Client: This site combines a strand whose backbone can accept and donate hydrogen bonds, oily side chains and scattered charges. How does a binder suit them all? The target is a methyltransferase type 11 domain-containing protein from Bacteroidota, possibly just one domain.

Target sequence: MTTGELPPELRKIPFRTVISMEVIEHLYSPRTFAAFVRSILEANGGGRFILTTPYHGYLKNLSIALAGKADRHYSALWEGGHIKFWSRRTLAILLREAGFRNMAFTGAGRIPYLWRHMVFSAETPAAAEVRACDPAAEP

My starting 66-residue minibinder: PSRLERLMERAVEIRRRHVREFGDLPEDAQILVLIAEDGESFYFILIRGEIRYIYDDDGTLLRRIQ

In silico complex, binder last:
Amino acid sequence: MTTGELPPELRKIPFRTVISMEVIEHLYSPRTFAAFVRSILEANGGGRFILTTPYHGYLKNLSIALAGKADRHYSALWEGGHIKFWSRRTLAILLREAGFRNMAFTGAGRIPYLWRHMVFSAETPAAAEVRACDPAAEP
Amino acid sequence: PSRLERLMERAVEIRRRHVREFGDLPEDAQILVLIAEDGESFYFILIRGEIRYIYDDDGTLLRRIQ
């Protein structure tokens, strides 16, 4: 079995949603990961990818710096720590480059722009095309 | 508890079982939740290097694939 293929017993199941929780901040090759998820969904005619990861943005980064908390937050000494610090913009670019469309963003925890985590939702091109051709299938 | 919270708790339990049986996970290990079209059937794929471990919604290992 190669990267991007489901095991035979799972190929019979029409998976429409893939969820990744707190993974992408640990990946050296996030583009390969996004392509793998897209391939799972495309094998079944398309679907939706939902992911979560810690939120980073201008105000949050500034607040961390002003509080003197960079070493605690960026975890350089922790070998299992985060190696990617995703913003709303960089996640959107990653997903769009992988071919996902119809993105939605939700921040979680604390207050806006200082969120602890973010949730992204996006669709494969095939799922977007199906909804455009069949409005009755829209959720 | 929300459905997402229940899925997260189950993923944590599966990771813990996996580590107990197969040892510590590398930094880039991945756990994905696959949800079927009916919205009720789901599976977990744990990716550890080139090996994929498939768990059902009860946390039972169904298959190990290289």

Consultant: Every structure and effect here comes from comparing computed models, and none is measured. Your binder's first strand pairs with the target's around R16 to I19, while binder L32 and L34 rest against hydrophobic side chains.

Client: Would you expect E to N at position 37, with Q to Y at position 66, to help it engage?

Consultant: No, they should hinder engagement severely, and no reliable pose emerges. Binder E37 forms a salt bridge with target R16, which neutral asparagine cannot replace. Q66 has no steady contact, so I suspect the lost charge, though this pair cannot establish that.

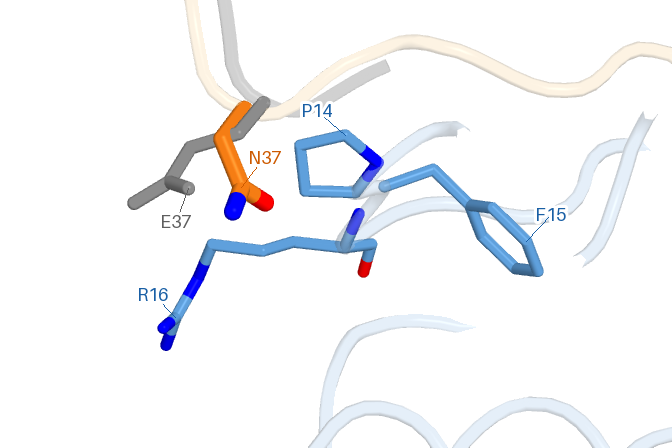
E to N at position 37 near target P14, F15 and R16, with the old side chain gray, the new orange and target residues blue. Each close-up shows one of several predicted models, with close polar atoms joined by dashes; some don't hold up in repeat predictions, and the text doesn't count them.

Client: Assess whether V to A at position 33, with R to N at position 52, damages binding.

Consultant: It does; predicted binding suffers, and the pose becomes uncertain. Binder V33, in the pairing strand, lies against target I19, and R52 touches target M1. Shorter side chains could weaken either contact.

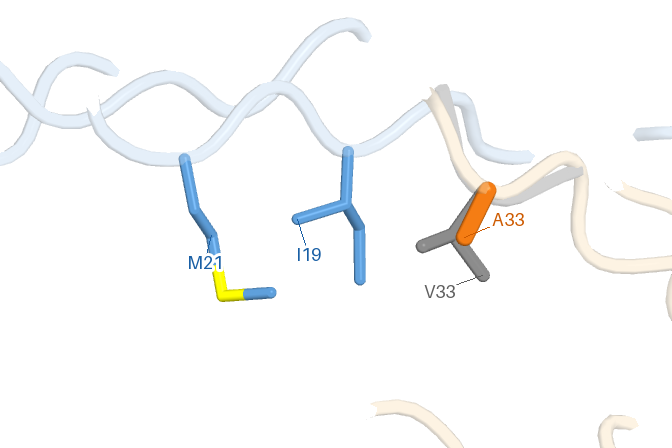
V to A at position 33, near target I19 and M21.

Client: Relative to the working design, is A to W at position 36 tighter or looser?

Consultant: Much looser in the prediction, with no dependable placement. Binder A36 only grazes the target from I13 to R16. Tryptophan's large rings probably cannot fit without forcing the strands apart.

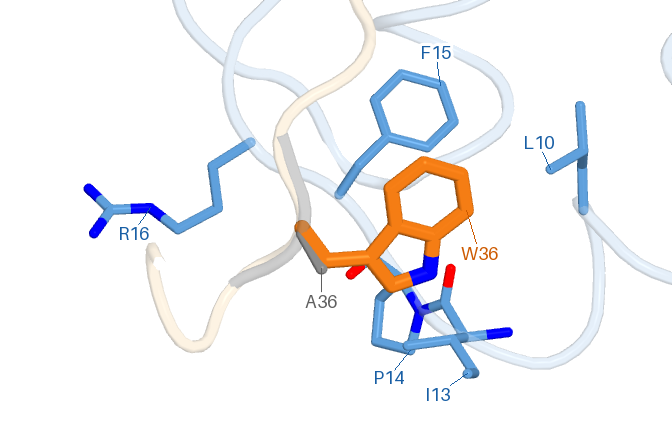
A to W at position 36, beside target I13 to R16.

Client: Would I to V at position 35, with E to Y at position 37, be a step backward?

Consultant: Yes, modelled binding worsens. The backbone hydrogen bonds survive, but binder V35 no longer reaches target I19, and Y37 touches target R16 without a salt bridge. Either loss could matter.

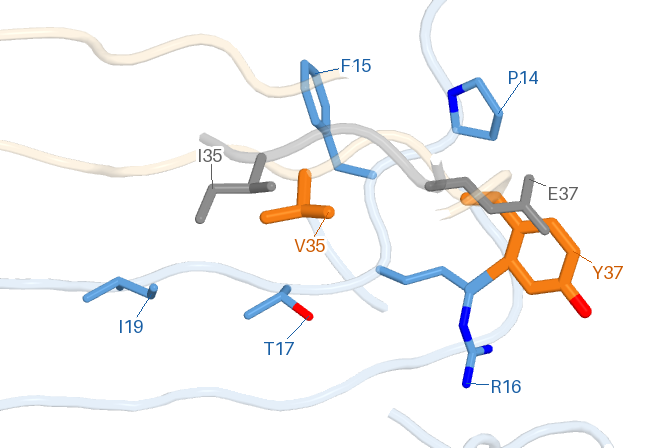
I to V at position 35 and E to Y at position 37, along target P14 to I19.

Client: Verdict on Q to P at position 30?

Consultant: Predicted neutral. Proline touches target V23 and F33 just as glutamine does, suggesting the amide is dispensable here. The starting sequence remains the working design.

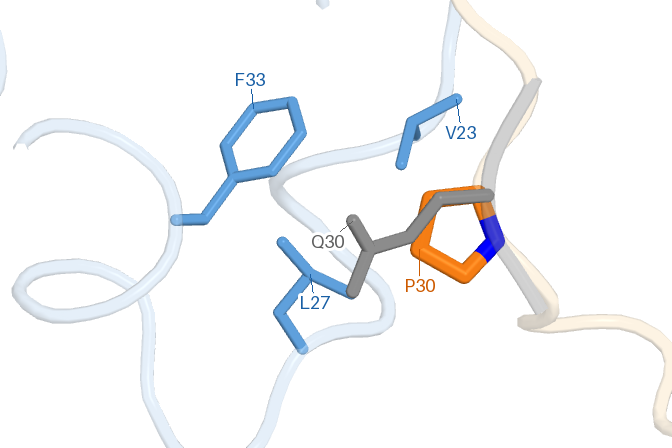
Q to P at position 30, near target V23, L27 and F33.

Client: Would you expect L to H at position 34 to help?

Consultant: No, it should hinder engagement badly, and the model finds no convincing complex. Binder L34 nestles among target F15, V18 and I40, where a polar ring probably sheds water without gaining hydrogen-bond partners.

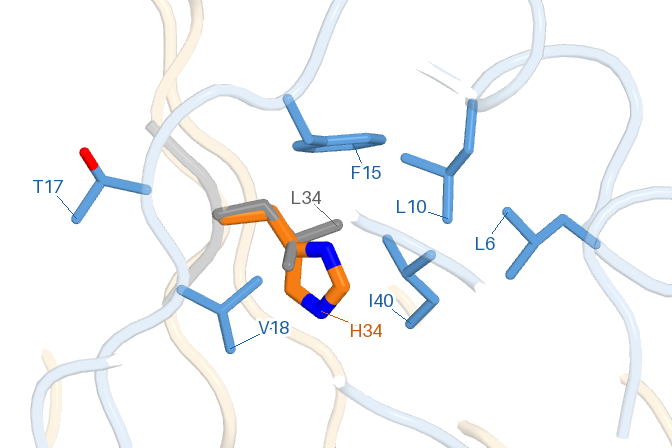
L to H at position 34, among target F15, V18 and I40.

Client: Assess whether A to V at position 29 damages binding.

Consultant: It doesn't; predicted binding improves, so V29 enters the working design. This binder loop residue brushes target V23 as alanine and has no steady contact as valine, so the contacts don't explain the gain.

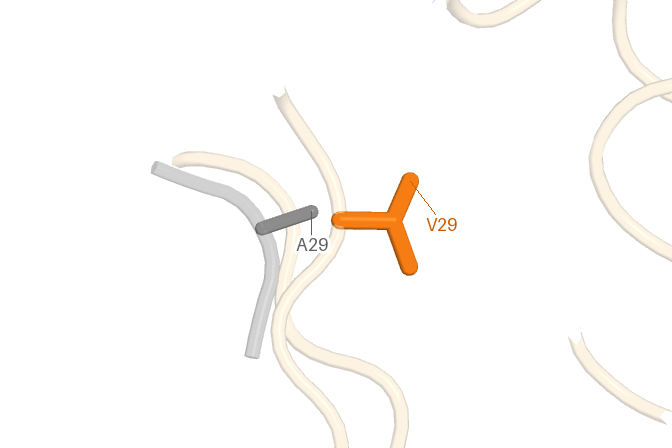
A to V at position 29, with no target residue close enough to draw.

Client: Is I to V at position 35, by itself, tighter or looser than that working design?

Consultant: Much tighter, by prediction, and we keep it. Valine retains the backbone hydrogen bonds to target R16 and T17 while giving up target I19. Elsewhere, binder Q30 picks up target E22 and binder I47 meets target V23. The smaller side chain may let the binder settle differently.

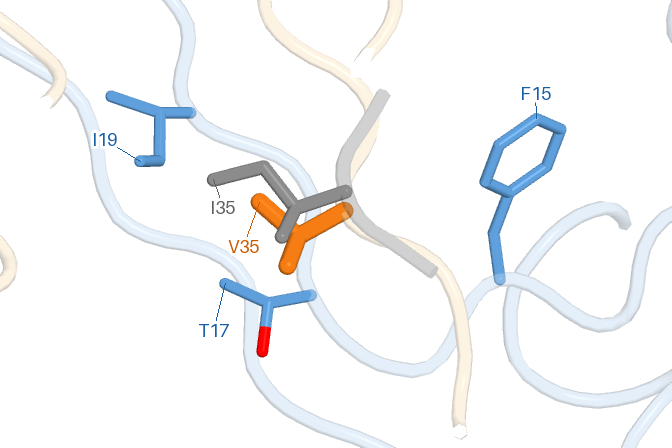
I to V at position 35, near target F15, T17 and I19.

Client: Would Q to N at position 30, with E to R at position 50, be a step backward?

Consultant: Yes, computed binding worsens sharply. Binder Q30 now spans target E22, V23 and H26, but shorter asparagine reaches only V23. Binder D28 also loses its hydrogen bond to target W78. Position 50 makes no steady contact either way, though its charge reversal could contribute.

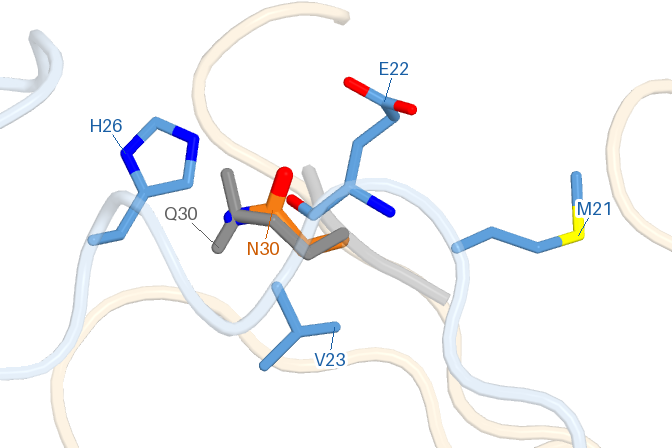
Q to N at position 30, near target E22, V23 and H26.

Client: Verdict on L to M at position 34?

Consultant: Strongly detrimental in the model, which yields no trustworthy pose. Methionine is hydrophobic but unbranched and flexible, so leucine's fit against target F15 and V18 seems to depend on shape too.

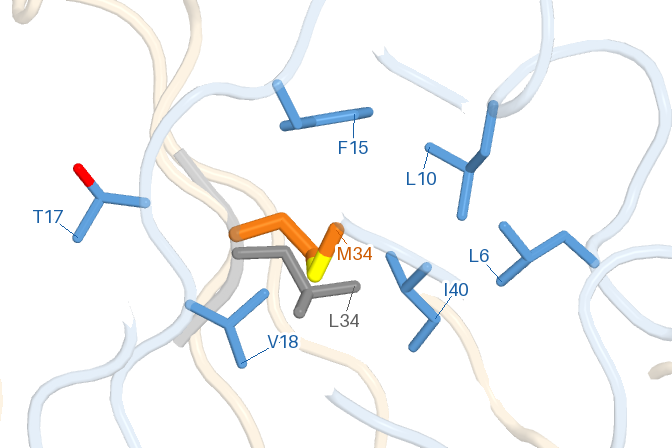
L to M at position 34, among target F15, V18 and I40.

Client: Would you expect L to H at position 7 to help?

Consultant: No, it should greatly hinder engagement. L7, on the binder's helix, covers target I19, and histidine loses that contact. Binder L4 also leaves target I19 and I50, and binder A11 leaves target M21. Although binder M8 reaches I19 instead, the polar ring apparently disrupts the helix's hydrophobic seating.

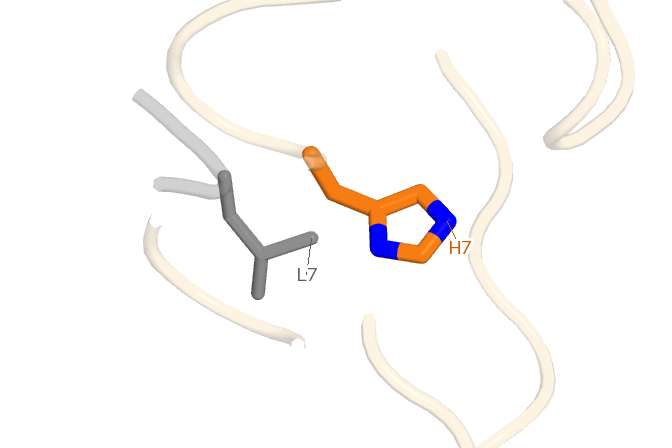
L to H at position 7, with the old binder laid onto the new pose and no target residue close enough to draw.

Client: Assess whether L to I at position 34 damages binding.

Consultant: It does; predicted binding suffers heavily. Isoleucine still touches target F15 and V18, but binder L4 and A11 lose their hold on the target. Branching nearer the backbone may shift the binder enough to unseat its helix.

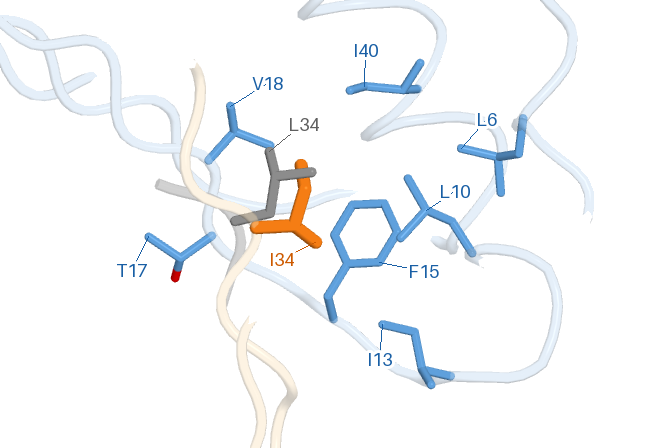
L to I at position 34, among target F15, V18 and I40.

Client: Against the working design, is A to V at position 36, with F to L at position 44, tighter or looser?

Consultant: Predicted tighter, and both changes carry forward. Where alanine only grazes, binder V36 sits firmly against target I13, P14 and F15. Position 44 has no steady target contact before or after. Modest extra bulk plausibly fills a gap, but neither change is isolated.

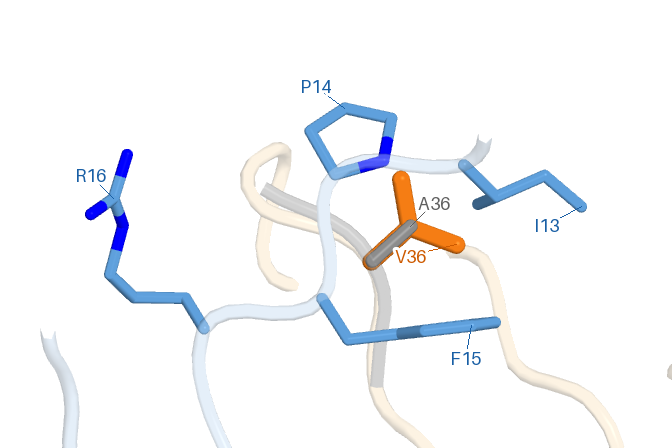
A to V at position 36, beside target I13, P14 and F15.

Client: Would E to Y at position 37 alone be a step backward?

Consultant: Yes, modelled binding worsens greatly. Tyrosine keeps the backbone hydrogen bond to target P14 and leans on target R16, but the salt bridge disappears. Every candidate lacking this glutamate fares worse, which suggests its charge matters.

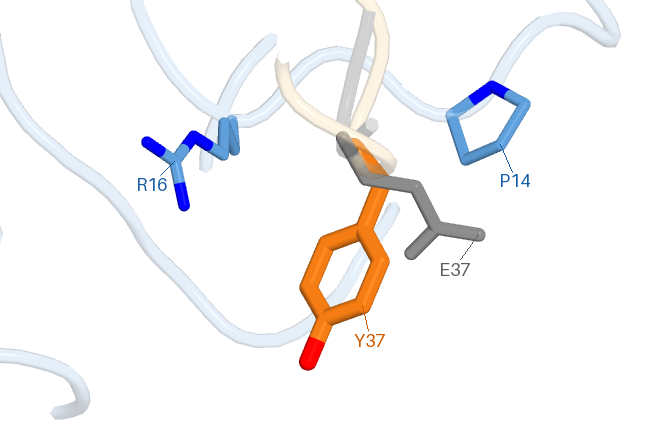
E to Y at position 37, near target P14 and R16.

Client: Verdict on L to S at position 32, with I to V at position 54?

Consultant: Predicted detrimental. Binder L32 rests on target V18, S20 and F33, whereas small, polar serine merely skims the surface. Binder V54 keeps target P7 and adds target L10, so losing leucine is the likelier cause.

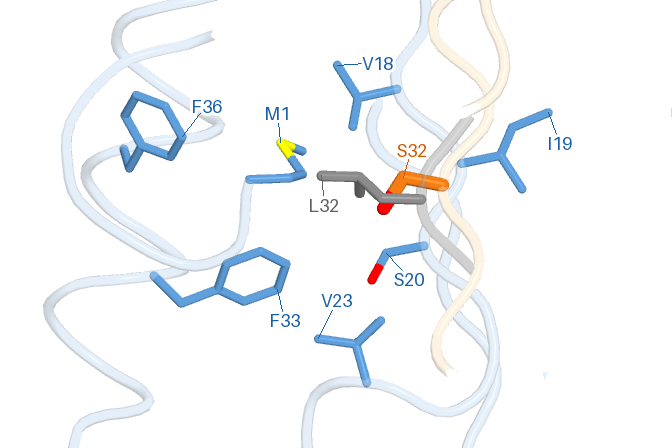
L to S at position 32, near target V18, S20 and F33.

Client: Would you expect going back, V to I at position 35, to help?

Consultant: No, predicted engagement seems unaffected, and valine stays. Isoleucine regains target I19 as binder L4 loses it, perhaps an even trade. Valine's earlier advantage apparently depends on the surrounding sequence.

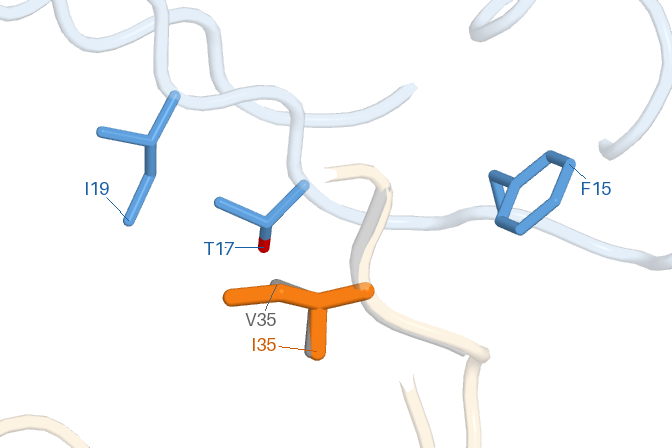
V to I at position 35, near target F15, T17 and I19.

Client: Assess whether E to A at position 27 damages binding.

Consultant: It doesn't; computed binding is stable. This binder loop residue touches target W78 either way, so its charge seems unnecessary. The working design keeps E27.

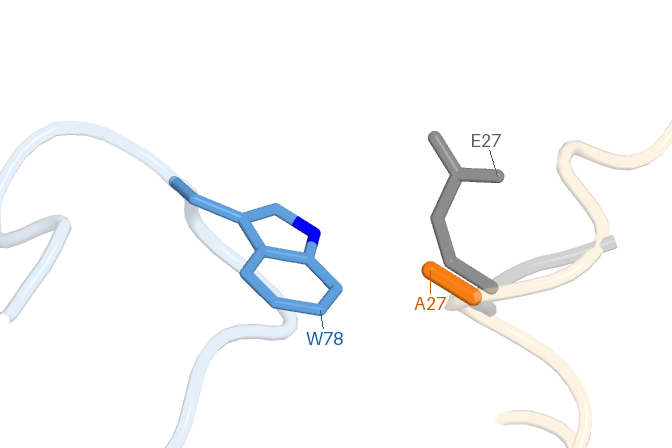
E to A at position 27, beside target W78.

Client: Relative to the working design, is L to E at position 34 tighter or looser?

Consultant: Far looser, the model predicts, with no credible pose. Burying a carboxylate against target F15 and V18, in place of leucine, is probably very costly.

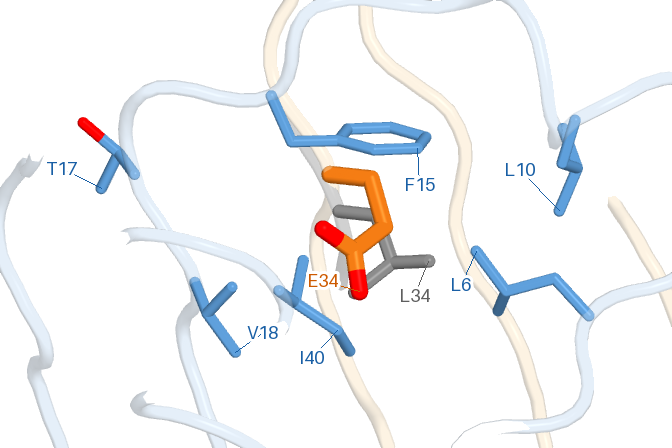
L to E at position 34, among target F15, V18 and I40.

Client: Which design comes out best, and what does this target want?

Consultant: The one carrying V29, V35, V36 and L44, with a confidently modelled interface and predicted binding far better than the start.

Its sequence: PSRLERLMERAVEIRRRHVREFGDLPEDVQILVLVVEDGESFYLILIRGEIRYIYDDDGTLLRRIQ

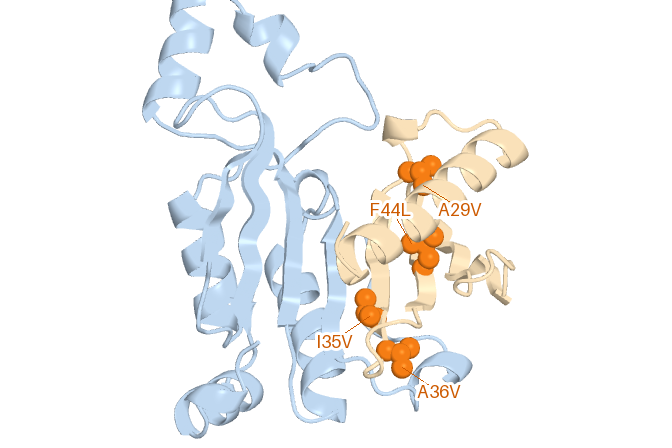
The whole final complex, with the target pale blue, the binder pale orange and side chains differing from the start as orange spheres.

Consultant: The predictions favor a binder strand, positions 31 to 37, hydrogen-bonded to the target's backbone from M21 to P14. They favor leucine specifically at 34, against target F15 and V18, and glutamate at 37, opposite target R16. Position 35 takes valine or isoleucine, depending on context, and 36 appears to suit a compact hydrophobic side chain. Keep leucine at 7, which seems to seat the helix, and probably at 32, against target F33. Valine at 29 helps for unclear reasons, while 27 tolerates alanine and 30, in the starting design, proline. Avoid a bulky ring at 36, losing the charge at 37, and polar side chains on the hydrophobic patches; at 34, even leucine's close relatives are predicted to weaken binding sharply.